User: The surface this antibody Fv covers is a set of strands and adjoining loops on an S1 RNA-binding domain-containing protein from Bacillota, with aromatic, basic and acidic side chains exposed.

Target: MSIEVGNKLKGKVTGIKKFGAFVELPEGKSGLVHISEVADNYVEKVEDHLSVGDEVEVKVLSIADDGKISLSIKKAKDRPR

Starting Fv: VH: QVQLVQSGAEVKKPGSSVKVSCKASGGTISSLAISWVRQAPGQGLEWMGWILRMWGFENYAQKFQGRVIITADESSNTAYMELNSLKSEDTAVYYCAKLGDESASSFLDYIDGGLGIWGQGTMVTVSS VL: DIVLTQTPLSLPVSLGDQASISCRSSQSLLSSDGDNYLHWYLQKPGQSPKLLIYKASNRASGVPDRFSGSGSGTDFTLKISRVEAEDLGVYFCSQDDMDDDGTFGAGTKLELK

Co-folded model of the target and the binder:
């Protein structure tokens, strides 16, 4: 699956910080999941929801001109059903 | 390559405030993690806080909480550190520095490295 | 706050000597990601600090290979295999993982005998 805005990809969590999580994507690419994009409800600590090594599905929110990839776990989830 | 150029030296009276600027070139300020570090004359280094504008995240050392405001302005590509209620103990050289290797142009290029690019420093003297 | 204790505080050398500087942390700097968030800087007189080593053992861009860092947990060492005149100055260790308040050691002055 190509890395394009709106696409859903599987990735692996490679780093956990107070502000979010780093996720390794296909082809050696990396992106960031901001703490506000981890879950639908309020997330106090990223480490309560994610661990290094977790496989997660992410949605590409944006790709900046410098190649920065912003991701969402909460927006990667299907609507109910 | 990223460069950080700071504003000029300032002389301030106790009780006033100072706002030091840190202009980036070779990179976009919002995608850089910018830290502020100070050094009193003849003393060691003291971390003050940092900002990553693109994620809306900022963090301040506990010692400076309530007195320091760190911001970044995308339109001028400049980060700022404002220190309020100045005391003579605040006399120091104030540095801005970016996280990562000298060649890194964004936070994602170099995650959680040391401070690889430093501004030239801004002397702030607080005297009555 | 995490206290970083550097030894020695002053290290007189002759050019060509090997030099070794220790940094000891009051708490482990080994993160859950497997990296040690301990960095080394050199500050020459009248200059800004310059990053030498990040995450304990990685040389920053442009740093000569005579500089090496080692250690894990609470005990870290910076070594200079052959001191040159441009290496003189004050060396600082620091800990910083962007989550907690960063701190610096007091510095080690590398100076000619």

How does the binder sit there?

Model: The heavy chain (HC) covers target Phe19, Phe22 and Leu32 and reaches Asp66 and Lys68, while the light chain (LC) meets target Lys17 and Lys18. Binder residues always carry HC or LC, and numbering runs sequentially along each chain. All structures and effects on binding here come from computation, with nothing measured.

User: What happens in a step combining HC W55Y, F57L, F107Y and L108F?

Model: Initially HC Trp55 contacts Leu32 and His34, HC Phe57 meets Phe19, HC Phe107 spans Phe19 and Phe22, and HC Leu108 touches Phe22 and Lys68. Predicted affinity rises, making this the parent sequence, the base for further substitutions. HC Tyr55 keeps Leu32 and hydrogen-bonds to the Ile69 backbone, while HC Tyr107 bonds to the Asp66 backbone and lies against Gly67 and Lys68. HC Leu57 retains Phe19, and HC Phe108 meets Ser30. The added hydroxyls may help, though no substitution is isolated.

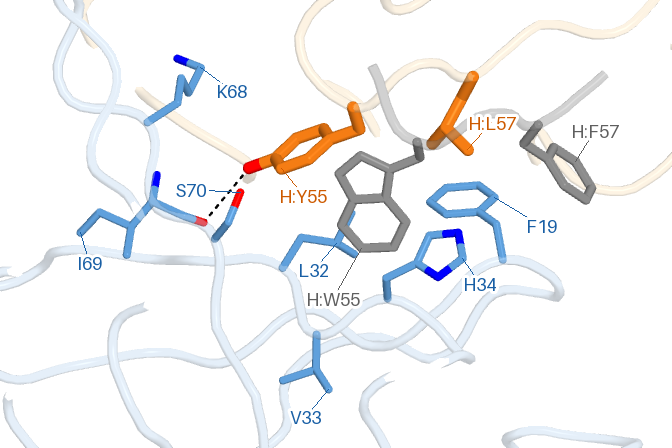
HC W55Y and F57L near Phe19, Leu32 and Ile69, with old side chains gray, new ones orange and target residues blue. The close-ups each come from a single predicted structure, whose polar contacts are dashed; the text counts only contacts that most of the models share.

User: What about LC Y37S with LC D97Y?

Model: LC Tyr37 grazes Lys17, and LC Asp97 makes a backbone hydrogen bond to it. The pair scores far below the parent sequence and is dropped. The binder cannot be placed reliably, so harm from removing an acid near lysine is only a guess.

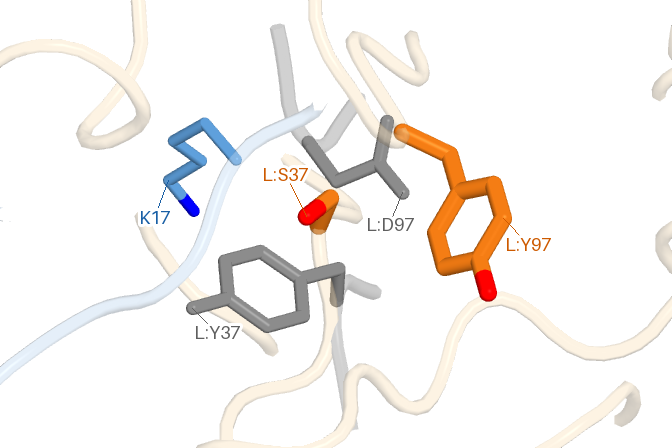
LC D97Y and Y37S beside target Lys17.

User: And HC S31R with HC M54F?

Model: HC Ser31 hydrogen-bonds to Asp66 and touches Lys68, while HC Met54 rests against Ala64 and Lys68. Predicted affinity falls, so the parent sequence stays. No dependable structure shows which larger side chain is responsible.

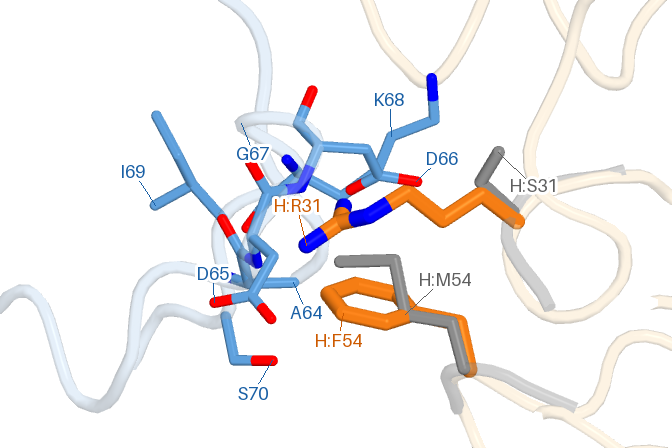
HC M54F and S31R, overlaid on the earlier pose near Ala64, Asp66 and Lys68.

User: How do HC F108L and LC Y37F fare?

Model: HC Phe108 contacts Ser30, and LC Tyr37 skims Lys17. The modelled interface deteriorates, and neither is kept. HC Leu108 touches Phe22 instead, while LC Phe37 still skims Lys17. Losing either the HC ring or the LC hydroxyl could be the cause.

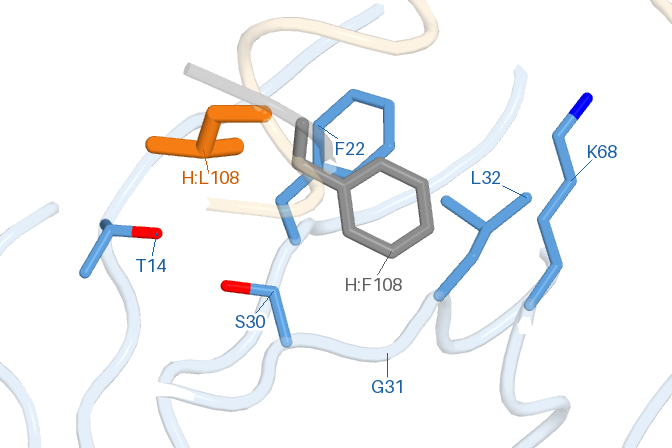
HC F108L near target Phe22 and Ser30.

User: What do HC S31T and LC Y37R do?

Model: HC Ser31 engages Asp66 and Lys68, and LC Tyr37 only just reaches Lys17. This variant scores above the parent sequence and replaces it. HC Thr31 keeps the serine's contacts and adds packing against Asp66, plausibly through its methyl group. Elsewhere, HC Tyr107 trades Gly67 for Phe22, and HC Phe108 gains Gly15 and Lys17. LC Arg37 puts a positive charge near Lys17, which the extra packing may outweigh.

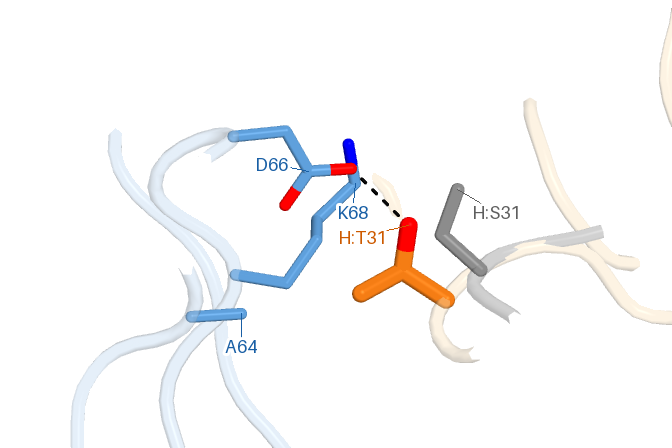
HC S31T beside target Asp66 and Lys68.

User: Suppose we make HC M54L and HC I111L?

Model: HC Met54 now touches Ala64, Lys68 and Ile69, and HC Ile111 sits against Phe22. The step is predicted to be damaging and is discarded. HC Leu111 retains Phe22, but HC Leu54 misses Ile69, and the contacts just gained by HC Tyr107 and HC Phe108 disappear. Leucine may lack methionine's reach, or the other substitution may disturb CDR-H3.

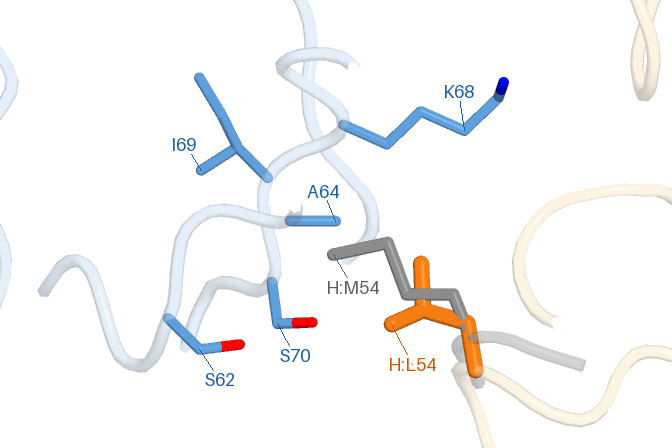
HC M54L near target Ala64, Lys68 and Ile69.

User: What follows from HC Y55L with HC Y107M?

Model: HC Tyr55 contacts Leu32 and Ser70 and bonds to the Ile69 backbone, while HC Tyr107 touches Phe22, Ser30 and Lys68. Predicted affinity falls sharply, so both tyrosines stay. The variant's placement is uncertain, but neither replacement offers a flat ring or a hydroxyl, which probably matters.

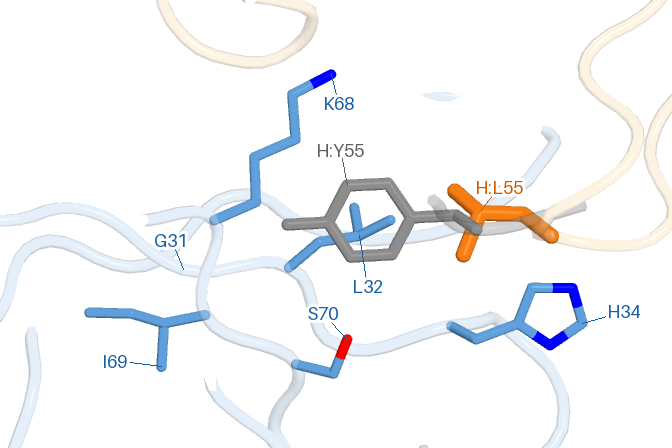
HC Y55L near target Leu32, Ile69 and Ser70.

User: And HC T31V with LC S32A?

Model: HC Thr31 bonds to Asp66 and nestles against it and Lys68, whereas LC Ser32 has no lasting target contact. The result scores far below the parent sequence, which stands. No trustworthy pose emerges. Valine resembles threonine without its hydroxyl, so the Asp66 bond is the likelier culprit, although LC S32A may contribute.

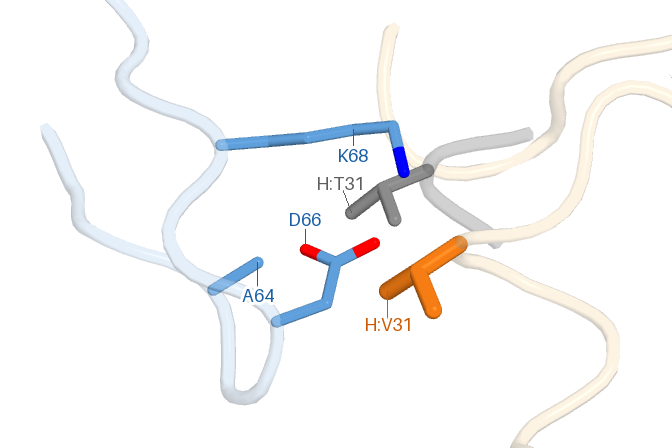
HC T31V beside target Asp66 and Lys68.

User: What does HC D112T do alone?

Model: HC Asp112 forms a salt bridge with Lys17. The modelled interface improves, and the substitution carries forward. HC Thr112 has no consistent target partner, so the contacts do not explain the gain. Perhaps the bridge fails to repay the cost of stripping water from the acid.

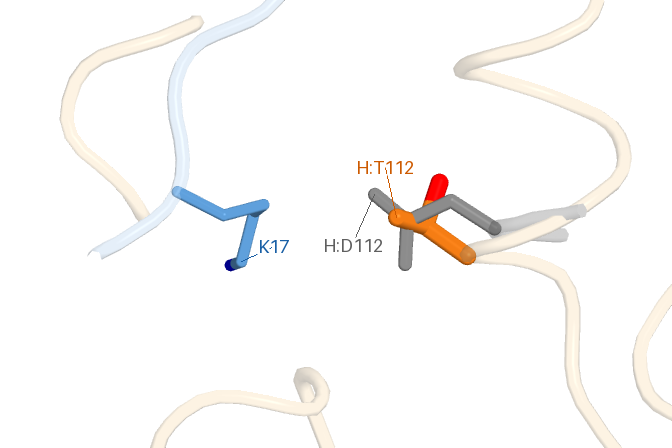
HC D112T near target Lys17.

User: How about HC T28L and LC D100E?

Model: HC Thr28 brushes Asp65 and Asp66, and LC Asp100 makes a salt bridge with Lys18. The pair is predicted to be advantageous and joins the parent sequence. HC Leu28 lies more fully against both target aspartates, while LC Glu100 preserves the bridge. Closer packing may explain this, though glutamate's extra reach could also help.

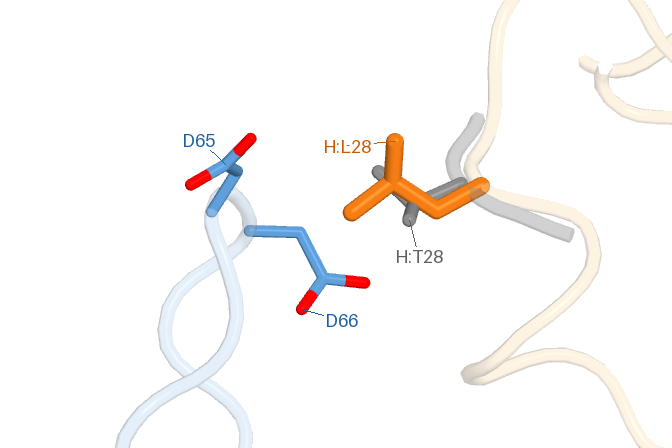
HC T28L beside target Asp65 and Asp66.

User: What happens with HC L28R and LC D99Y?

Model: HC Leu28 covers Asp65 and Asp66. LC Asp99 lies against Lys17 and Lys18 and bonds to the Lys18 backbone. Predicted affinity falls steeply, and both substitutions are rejected. The geometry is unresolved, but tyrosine may disrupt the fit around the lysines, and arginine near the acidic loop evidently does not rescue the pair.

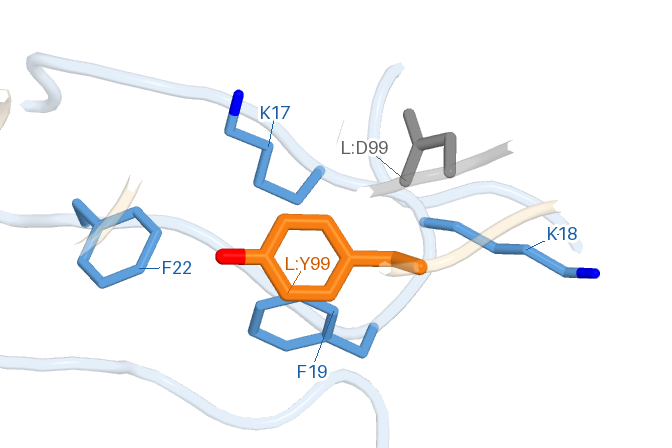
LC D99Y near target Lys17, Lys18 and Phe19.

User: And HC Y55W with HC S106P?

Model: HC Tyr55 touches Leu32, Ile69 and Ser70 and bonds to the Ile69 backbone, while HC Ser106 grazes Glu24. The modelled interface deteriorates greatly, leaving the parent sequence unchanged. HC Trp55 loses Ile69, and HC Pro106 skims Lys68. LC Asp33 gains Val52, but HC Leu28 loses Asp65, HC Met54 loses Ile69 and HC Tyr107 loses Phe22. The missing hydrogen bond, a loop constrained by proline, or both could be responsible.

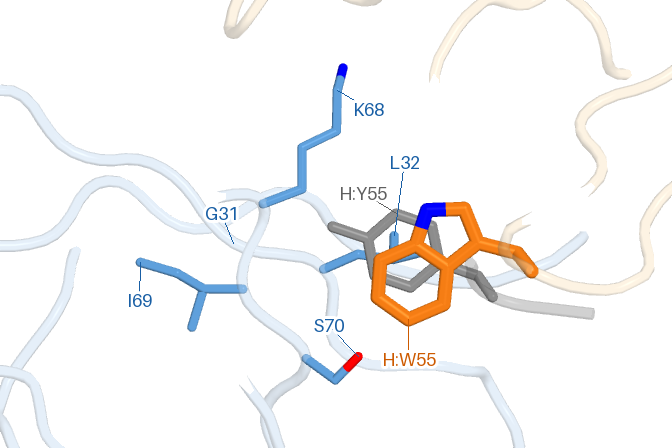
HC Y55W near target Leu32, Ile69 and Ser70.

User: What about HC T31K with HC M54L?

Model: HC Thr31 holds Asp66 and Lys68, and HC Met54 spans Ala64, Lys68 and Ile69. This is predicted to be very damaging and is set aside. HC Lys31 hardly reaches Asp66, and HC Leu54 meets Asp66 and Lys68. The binder shifts: HC Tyr55 gains Phe22 and Lys68, but HC Leu28 leaves the acidic loop, HC Trp50 leaves Phe19, and HC Glu74 approaches the like-charged Asp66. Lysine may be too long for threonine's niche.

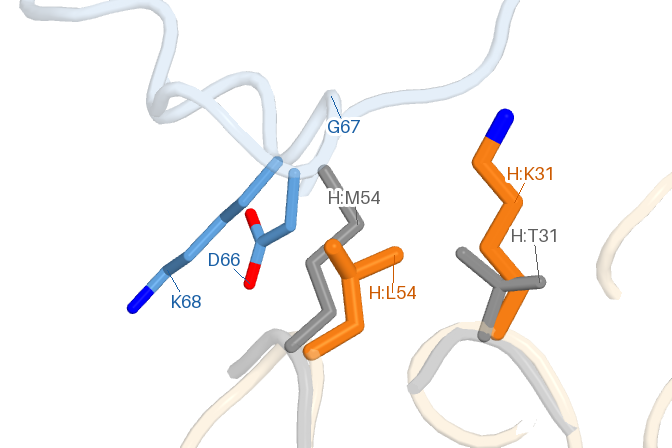
HC M54L and T31K near Asp66 and Lys68, with the old binder overlaid on the new pose.

User: How do HC M54F and HC Y110E fare?

Model: HC Met54 contacts Ala64, Lys68 and Ile69, while HC Tyr110 has no stable target contact. Predicted affinity rises, giving a new parent sequence. HC Phe54 spreads across Ser62, Ile63, Ala64, Ile69 and Ser70, and HC Glu110 stays unengaged. The ring's broad fit against the strands is the likelier cause, which casts suspicion on HC S31R in the earlier pairing.

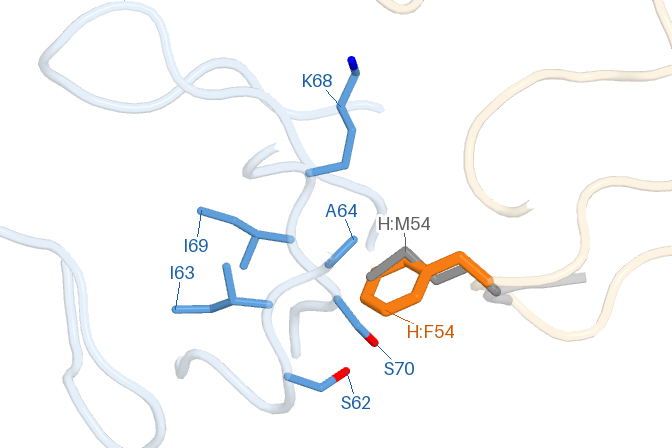
HC M54F among target Ser62, Ile63, Ala64, Ile69 and Ser70.

User: And HC L28F?

Model: HC Leu28 rests on Asp65 and Asp66. The substitution is predicted to be tolerated, with essentially no change, so leucine stays. HC Phe28 touches the same residues, suggesting that extra bulk adds little here.

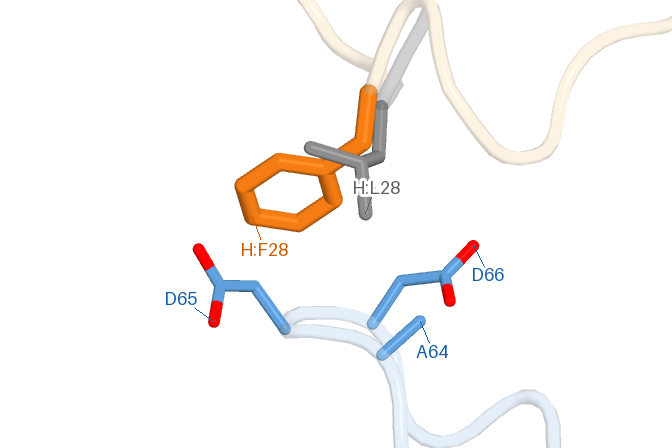
HC L28F beside target Asp65 and Asp66.

User: Which design comes out best, and what does this target want?

Model: The best design, which scores far above the start and has a confidently modelled interface, is: VH: QVQLVQSGAEVKKPGSSVKVSCKASGGLISTLAISWVRQAPGQGLEWMGWILRFYGLENYAQKFQGRVIITADESSNTAYMELNSLKSEDTAVYYCAKLGDESASSYFDEITGGLGIWGQGTMVTVSS VL: DIVLTQTPLSLPVSLGDQASISCRSSQSLLSSDGDNRLHWYLQKPGQSPKLLIYKASNRASGVPDRFSGSGSGTDFTLKISRVEAEDLGVYFCSQDDMDEDGTFGAGTKLELK

It carries HC T28L, S31T, M54F, W55Y, F57L, F107Y, L108F, Y110E and D112T, plus LC Y37R and D100E.

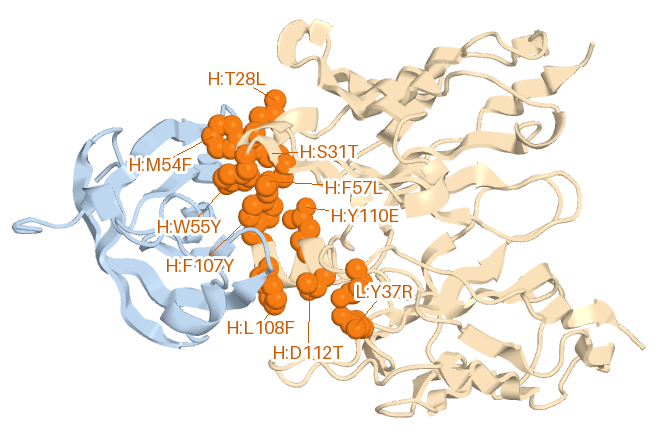
The final complex, with the target pale blue, the binder pale orange and side chains changed from the start as orange spheres.

The predictions favor aromatic rings over the strands: HC Phe54 around Ala64 and Ile69, HC Tyr55 on Leu32 with a hydrogen bond to the Ile69 backbone, and HC Tyr107 and HC Phe108 joining HC Ile111 around Phe22. Hydrophobic HC Trp50, HC Leu57 and LC Met98 cover Phe19.

At the acidic loop, they favor a small hydroxyl-bearing residue at HC 31 and leucine or phenylalanine at HC 28. Lys17 and Lys18 suit the acidic LC Asp97, LC Asp99 and LC Glu100, although HC 112 does better as neutral threonine.

They argue against long basic residues or valine at HC 31, leucine at HC 54, replacing the contacting tyrosines, and putting tyrosine at LC 97 or LC 99. Each of these warnings rests on paired substitutions, so individual blame remains an inference.